A phenylalanine juts from a helix at one edge of this site on a bacterial 3-oxoacyl-[acyl-carrier protein] reductase, with flexible-looking loops making up much of the rest. All structures and changes in binding described here were computed, not measured.

The target: MTRPLENKVALVTGASRGIGAAIAKKLAEDGATVAITYGASKDKADAVAKDIEAAGGQAIVIHGDANKPETMQAVADEVVKKFGRIDILVNNAGIMEGAASIGDVPMDALDRTININVKSLFILTQAVVKVMPDKGRIINLSSVLGERAVIPGISIYNTSKFAVNGMTRSWALDLGPRSITVNSILPGPIDTDMGNPDAAAFTAMKRLGKPEEVAALAAFLASPAASYISGAEITVDGGLNA

The starting binder, a 74-residue minibinder: MTLLKRLQALRAKNTPETRAAQEEYMRGQKEASKDYQRATSKTDDEEERNEIGQAWMRRAWKLLLELAQALEAL

Modelled complex:
Amino acid sequence: MTRPLENKVALVTGASRGIGAAIAKKLAEDGATVAITYGASKDKADAVAKDIEAAGGQAIVIHGDANKPETMQAVADEVVKKFGRIDILVNNAGIMEGAASIGDVPMDALDRTININVKSLFILTQAVVKVMPDKGRIINLSSVLGERAVIPGISIYNTSKFAVNGMTRSWALDLGPRSITVNSILPGPIDTDMGNPDAAAFTAMKRLGKPEEVAALAAFLASPAASYISGAEITVDGGLNA
Amino acid sequence: MTLLKRLQALRAKNTPETRAAQEEYMRGQKEASKDYQRATSKTDDEEERNEIGQAWMRRAWKLLLELAQALEAL
Repeated sequence: MTRPLENKVALVTGASRGIGAAIAKKLAEDGATVAITYGASKDKADAVAKDIEAAGGQAIVIHGDANKPETMQAVADEVVKKFGRIDILVNNAGIMEGAASIGDVPMDALDRTININVKSLFILTQAVVKVMPDKGRIINLSSVLGERAVIPGISIYNTSKFAVNGMTRSWALDLGPRSITVNSILPGPIDTDMGNPDAAAFTAMKRLGKPEEVAALAAFLASPAASYISGAEITVDGGLNA
Repeated sequence: MTLLKRLQALRAKNTPETRAAQEEYMRGQKEASKDYQRATSKTDDEEERNEIGQAWMRRAWKLLLELAQALEAL
């Protein structure tokens, strides 16, 4: 199917760069109207929207401060005001802070990480499901570090990405009667402007993944063809966690 | 077998040489965390703090690779 997301509305968080930008572009290429959010980099988000429009797609840009989880209802409201529905939610916004041994983790880093990586996803999804049609799609960006602890000193990041997978499983059960699927994508090392080049050696494929390789899975999970995939945690990691 | 799984097996051997390599790795991790803490203490900007966190993650993977290479050379 050449445009499997025709007439769908997608909301992609943290989409000003990297994996989120690639997902937003792929969903638009597949026919969706895309709302993207940014926290700090309005110019980068505007550029993503312009790239989508130049390719013949439709996009809007919304400010969404994930460090203020209580404001996520307004993000959902703005999409509904513009497009009337949200068919696809991609929860991609996230941070990595508080690198320290457990005895030294700053409480403000813990608070910001829980707000951004956990509470904002929860509250936004709560708002979105009220306006999401049956057969909708929720896609949560976790990490290979949400399924395996490998590197010391990232306890709050690890905790937050495991929590994302917990939300995926629980919401899949809650929303199954509405034929809404909920899945996590667990990227390994991906070639972004903030990439981790030495992590490539730990993959079976001996390279970084491309943001487009993650986006391809997201678009498939968003499509009608993925109607029976729910509660899954799917790695895109070149075999790193195998 | 991935390098990560080979690394786990090599670390379990518990020889004086593997212990020395692991001590060097942990020293590097402590230094990286101290550098992280100093850099983040100088800014409240969330985008800048996220970039500092990503830089720390790059360094963490580099240190893990250096450990793996040191252990495989034994």

That phenylalanine was the target's Phe202, and the binder's first and third helices met around it. The third also ran along the target's Met96, Ile151 and Met194, while the second lay near Ala99 and Pro152. Each trial mutated the baseline, the best binder up to that point.

The first trial changed lysine 5 to valine and tryptophan 61 to glutamine, and the variant was predicted to bind less avidly than the baseline. Lys5 lost its hydrogen bond to the target's Ala242 backbone. Gln61 hydrogen-bonded to the target's Asn196 and still touched Phe202, but gave up the tryptophan's contacts with Ile151 and Ala199. Either loss could have mattered.

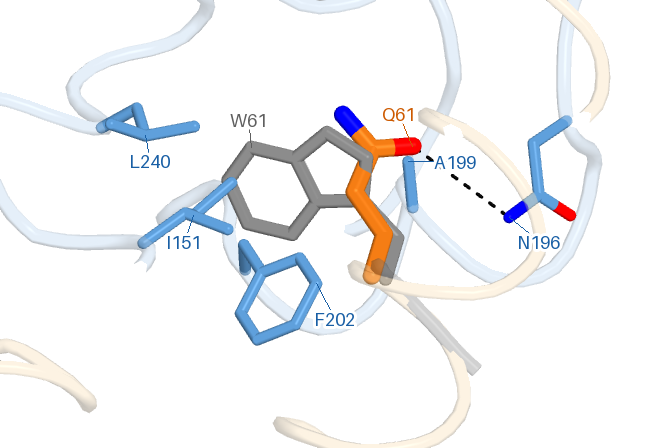
Tryptophan 61 (gray) to glutamine (orange), with target residues including Ile151, Asn196 and Phe202 in blue. Only one of the repeated predictions is pictured each time, with dashes for its possible hydrogen bonds; some don't hold up in repeat predictions, and the text doesn't count them.

With glutamate 51 to arginine and glutamine 54 to histidine, predicted affinity improved. Position 51 lost a salt bridge to the target's Arg17 but stayed against Met194, while His54 reached both Met194 and Met96. A flat ring plausibly suited those methionines, though the mutations were not tested apart. Both entered the baseline.

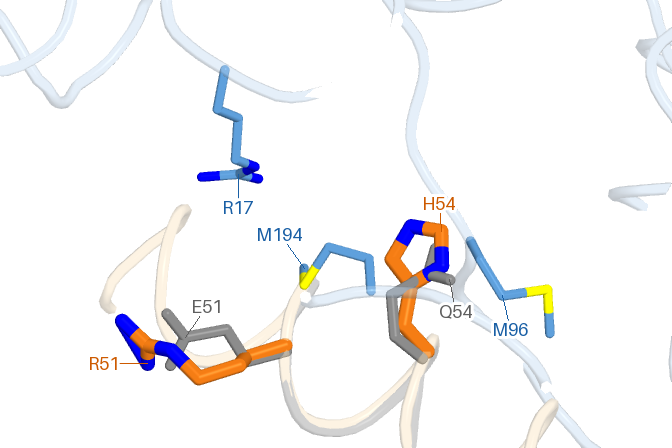
Glutamate 51 to arginine and glutamine 54 to histidine, near the target's Arg17, Met96 and Met194.

Serine 33 to asparagine preserved binding in the model. Both small polar side chains only grazed the target's loop around Ala99 and Ala100, and the serine stayed.

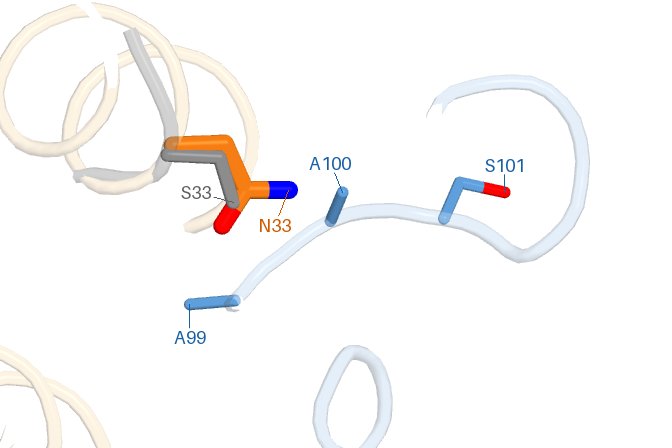
Serine 33 to asparagine, beside the target's Ala99, Ala100 and Ser101.

The glutamate 46 to valine variant was expected to bind more avidly. Glu46 had sat near the target's Asp65, acid against acid. Valine only brushed its neighbors, so relief of that repulsion was the likely benefit, although the binder's Arg49 also settled against the target's Arg112. Val46 was carried forward.

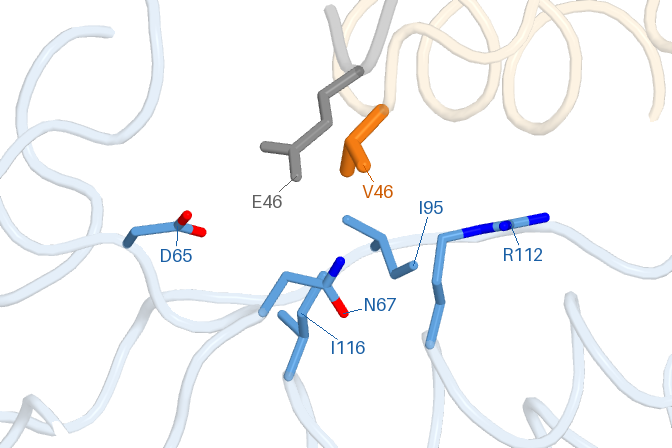
Glutamate 46 to valine, with the target's Asp65, Asn67 and Arg112.

For leucine 7 to histidine with methionine 57 to serine, computed affinity declined. Leu7 had made only glancing contact with the target's Phe202, but Met57 had nestled among its Met96, Leu145, Ile154 and Tyr157. Serine's hydrogen bond to the target's Asn196 was probably a poor substitute for filling that greasy hollow.

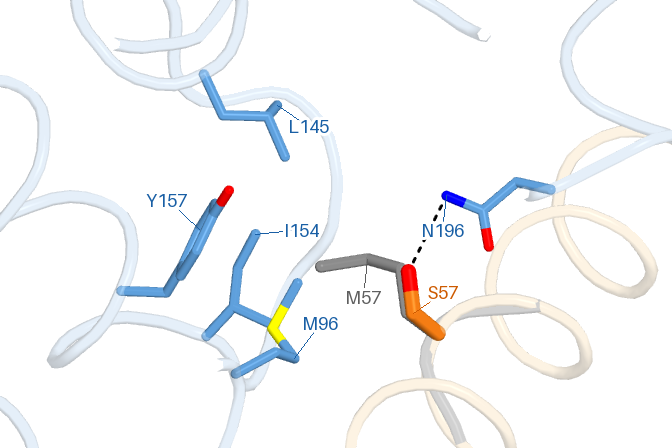
Methionine 57 to serine, among the target's Met96, Leu145, Ile154, Tyr157 and Asn196.

Asparagine 50 to aspartate left predicted binding intact. Aspartate kept the contact with the target's Ile95 and the hydrogen bond to its Met96 backbone, and added a salt bridge to Arg17. The cost of stripping water from the charges may have cancelled any gain, and Asn50 remained.

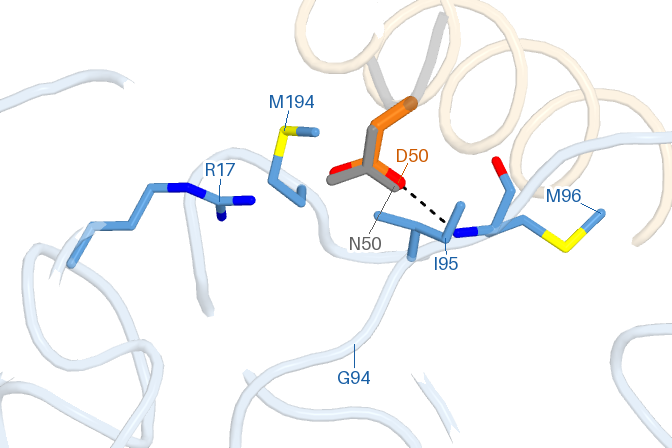
Asparagine 50 to aspartate, near the target's Arg17, Ile95 and Met96.

The leucine 64 to valine variant was modelled as binding less avidly. Leucine had spanned the target's Ile151 and Phe202, whereas the shorter valine reached only Phe202. Valine is also less at home in a helix, which may have contributed.

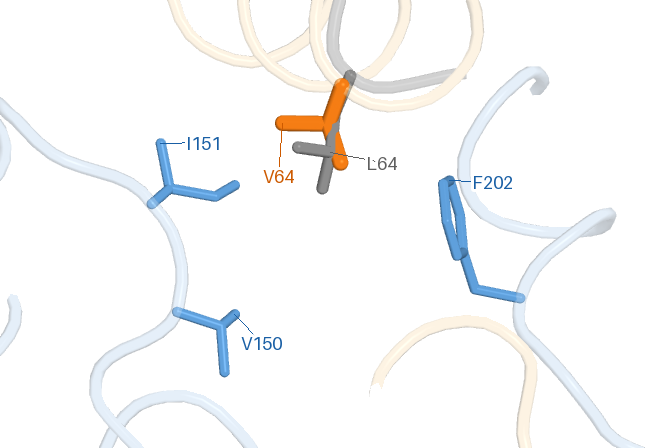
Leucine 64 to valine, with the target's Val150, Ile151 and Phe202.

With arginine 49 to valine and histidine 54 to glutamine, predicted affinity fell. Val49 still touched the target's Glu97 but could not form a salt bridge, and Gln54 no longer reached its Met96. Removing a positive charge near the target's Arg112 apparently did not compensate.

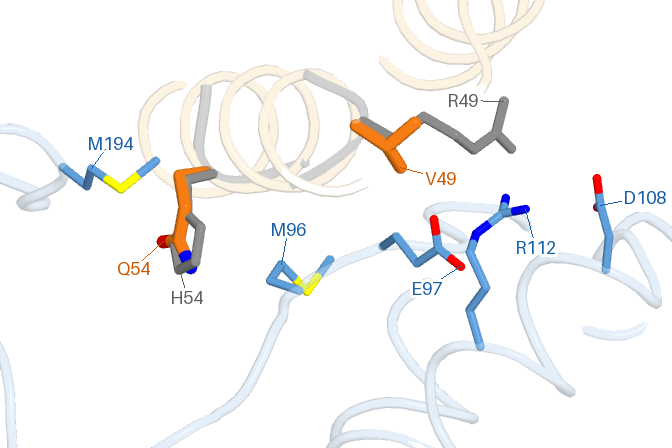
Arginine 49 to valine and histidine 54 to glutamine, near the target's Met96, Glu97, Arg112 and Met194.

Glutamine 29 to methionine with alanine 60 to leucine sharply diminished computed binding. Met29 rested more firmly on the target's Pro152, and Leu60 met Ile151 as alanine had. However, the binder's Trp56 lost the target's Ile151 and its Met57 lost Leu145, suggesting that added bulk pried the surfaces apart.

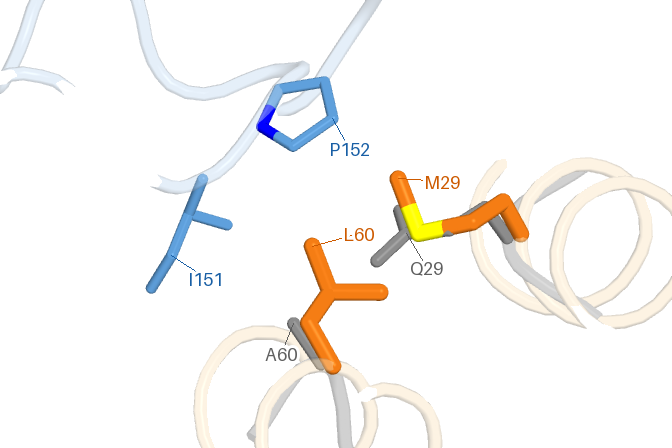
Glutamine 29 to methionine and alanine 60 to leucine, beside the target's Ile151 and Pro152.

A variant combining glutamine 29 to methionine and asparagine 50 to aspartate was predicted to bind about as well as the baseline, and was not kept. The contacts with the target's Pro152 and Arg17 reappeared. Since Met29 was tolerated here, Leu60 became the likelier cause of the previous drop.

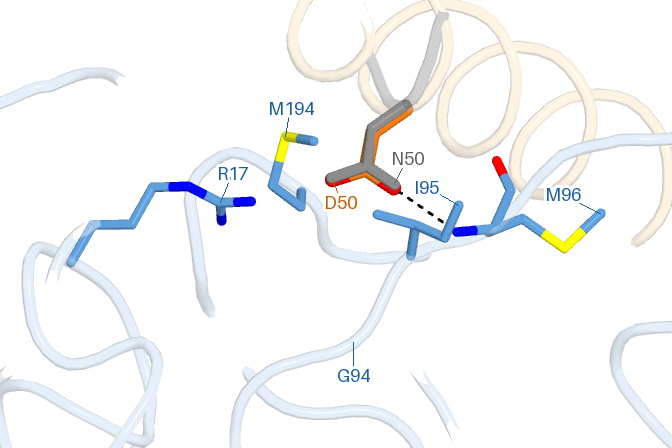
Asparagine 50 to aspartate, with the target's Arg17, Ile95 and Met96.

The next trial changed leucine 4 to isoleucine, glutamine 29 to methionine, arginine 58 to histidine and tryptophan 61 to tyrosine, and expected affinity declined. Tyr61 kept the tryptophan's partners. Ile4 traded the target's Arg148 for Leu240, while His58 stayed on the Gly195 loop but lost Pro197. The binder's Ala68 also left the target's Phe202, and no single mutation could be blamed.

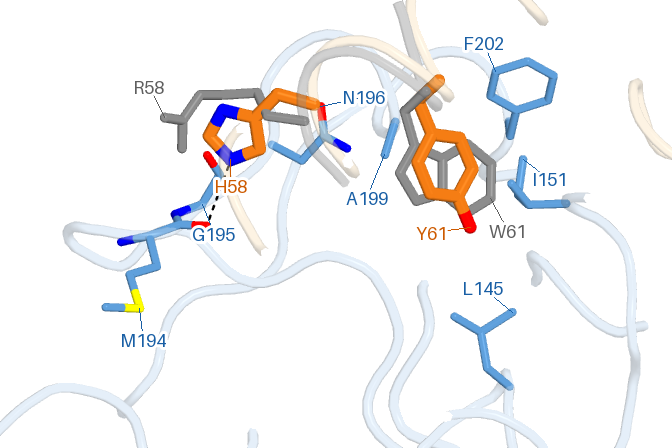
Arginine 58 to histidine and tryptophan 61 to tyrosine, near the target's Ile151, Gly195, Asn196 and Phe202.

Histidine 54 to tyrosine with leucine 65 to tyrosine weakened modelled binding. Tyr54 touched the same two target methionines as histidine, and Tyr65 kept the target's Ala201 and Phe202 but lost Asp198. The larger rings may have fitted poorly, though the contacts explained little.

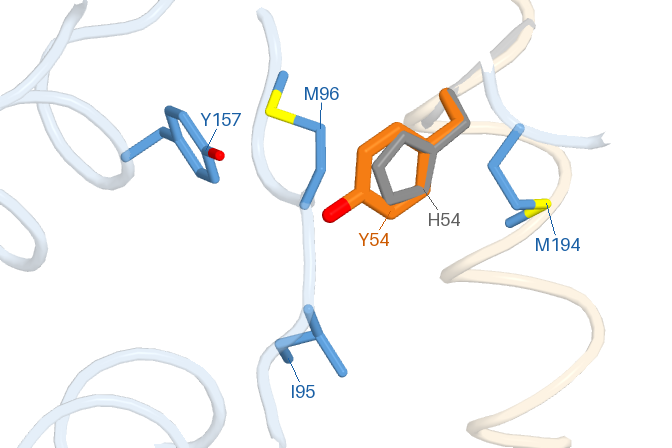
Histidine 54 to tyrosine, with the target's Met96 and Met194.

A variant with threonine 2 to glutamate, arginine 51 to methionine, tryptophan 56 to asparagine and tryptophan 61 to phenylalanine was predicted to bind far less avidly. Met51 and Phe61 kept their predecessors' partners, and position 2 had little to lose. Trp56, however, had covered the target's Met96, Ala99, Ile151, Gly153 and Ile154, while asparagine merely skimmed Ala99. Exposing that nonpolar patch was the most plausible, though unisolated, cause.

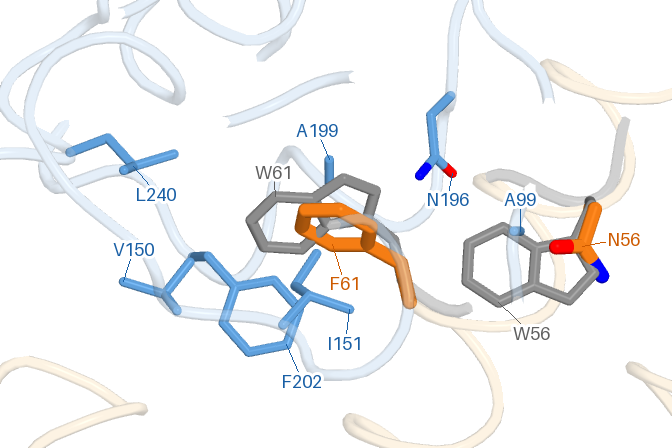
Tryptophan 56 to asparagine and tryptophan 61 to phenylalanine, near the target's Ala99, Ile151 and Phe202.

For glutamine 8 to glutamate, serine 33 to glutamine, valine 46 to isoleucine and tryptophan 56 to phenylalanine, computed affinity improved. Gln33 reached the target's Ala100 and hydrogen-bonded to its Ser101 backbone, and the binder's Gln37 gained a bond to the target's Ala99 backbone. Ile46 pressed against the target's Asn67 and Arg112, while Glu8 made no lasting contact. Phe56 covered just the target's Ala99 and Ile154, but its smaller ring may have let the second helix settle closer. All four joined the baseline, sharing the credit.

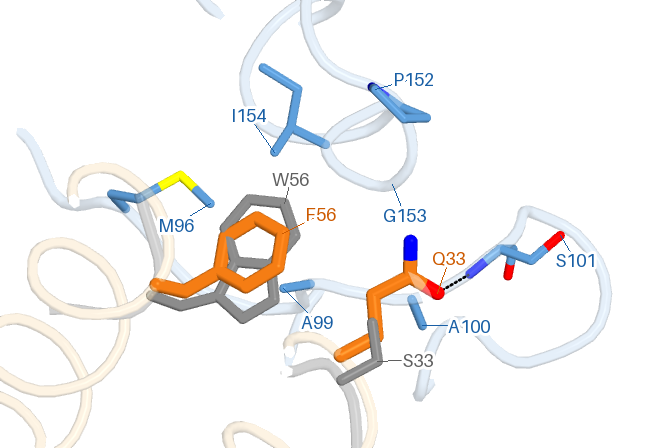
Serine 33 to glutamine and tryptophan 56 to phenylalanine, with the target's Ala99, Ala100, Ser101 and Ile154.

Glutamine 37 to tryptophan, arginine 49 to histidine, asparagine 50 to tryptophan and leucine 65 to tryptophan together greatly diminished predicted binding. Trp37 added contacts with the target's Gly98 and Pro106. But His49 lost the salt bridge to the target's Glu97, Trp50 lost the bond to its Met96 backbone, and Trp65 retained only Phe202. The new bulk seemed to displace more specific interactions than it could repay.

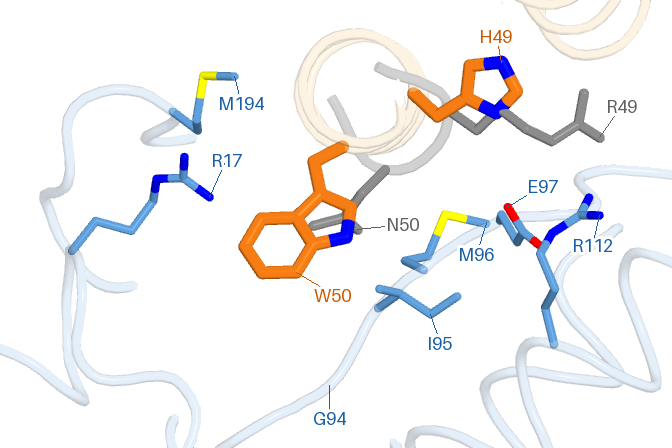
Arginine 49 to histidine and asparagine 50 to tryptophan, near the target's Arg17, Met96 and Glu97.

The variant with isoleucine 46 to valine and leucine 64 to arginine was expected to bind less avidly. Val46 drew back from the target's Asn67 and Arg112. Arg64 hydrogen-bonded to the target's Val150 backbone but placed a charge beside Ile151 and Phe202, a potentially costly spot for one.

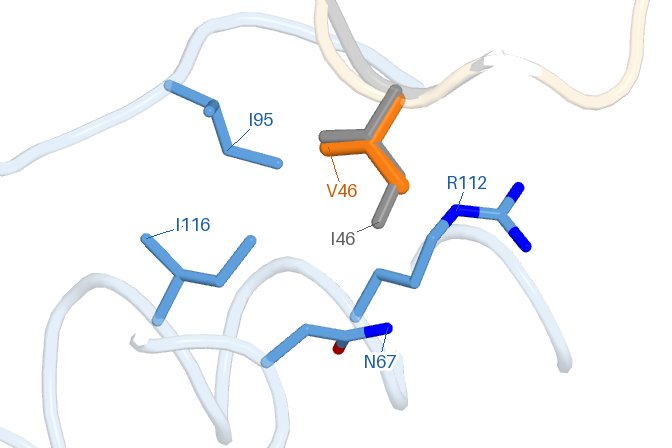
Isoleucine 46 to valine, with the target's Asn67, Ile95, Arg112 and Ile116.

With lysine 62 to glycine, modelled affinity held steady. Lysine had leaned on the target's Asp198 without a salt bridge, and that contact appeared dispensable. The baseline was unchanged.

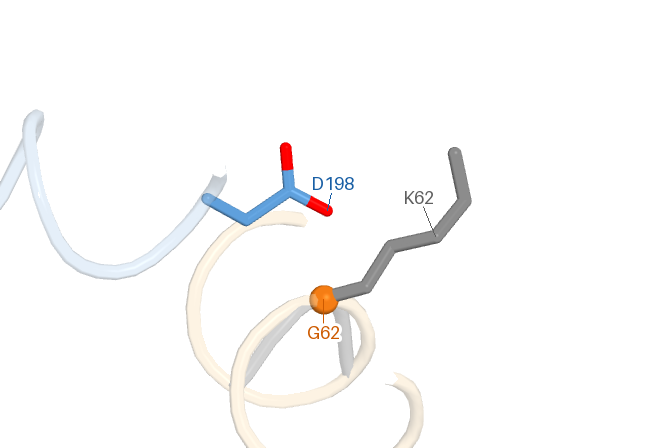
Lysine 62 to glycine, beside the target's Asp198.

Glutamine 33 to proline reduced predicted binding. The hydrogen bond to the target's Ser101 vanished, as did the one from the binder's Gln37 to the target's Ala99. Proline probably also distorted the second helix, since it lacks the backbone hydrogen that helices rely on.

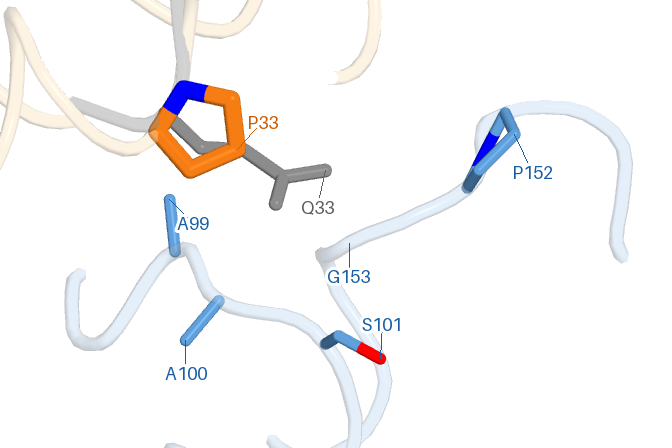
Glutamine 33 to proline, near the target's Ala99, Ala100 and Ser101.

The best design overall was therefore the one from the fourteenth trial, carrying Glu8, Gln33, Ile46, Arg51, His54 and Phe56. It was predicted to bind far better than the starting binder, with a confidently modelled interface.

Its sequence: MTLLKRLEALRAKNTPETRAAQEEYMRGQKEAQKDYQRATSKTDDIEERNRIGHAFMRRAWKLLLELAQALEAL

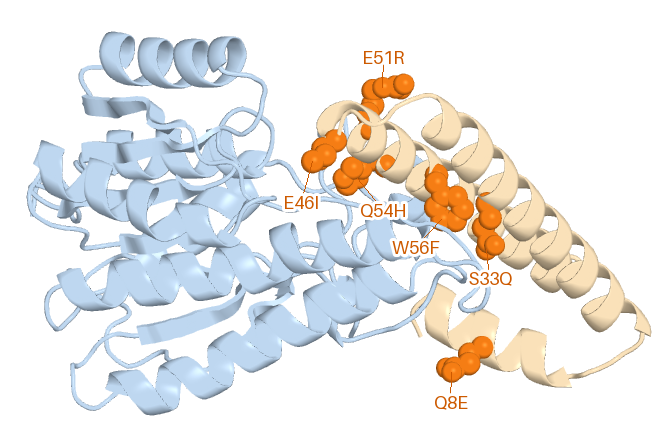
The final complex, with the target in pale blue, the binder in pale orange and side chains that differ from the start as orange spheres.

For this target, the predictions favored a well-fitted nonpolar core. The binder's Leu3, Leu4, Trp61, Leu64 and Leu65 surrounded the target's Phe202, while an aromatic ring at 56, methionine at 57 and histidine at 54 covered the region around the target's Met96, Ile154 and Met194. Position 60, facing the target's Ile151, appeared to need a small side chain.

Around that core, the favored designs hydrogen-bonded to the target's loop backbone through Gln33, Tyr36, Gln37 and Asn50, paired Arg49 with the target's Glu97, and kept position 46 nonpolar. The models argued against an acid near the target's Asp65, proline at 33 and valine at 64. Less certainly, because those mutations came in groups, they also disfavored small polar residues at 56 or 57 and bulky rings at 50 or 65.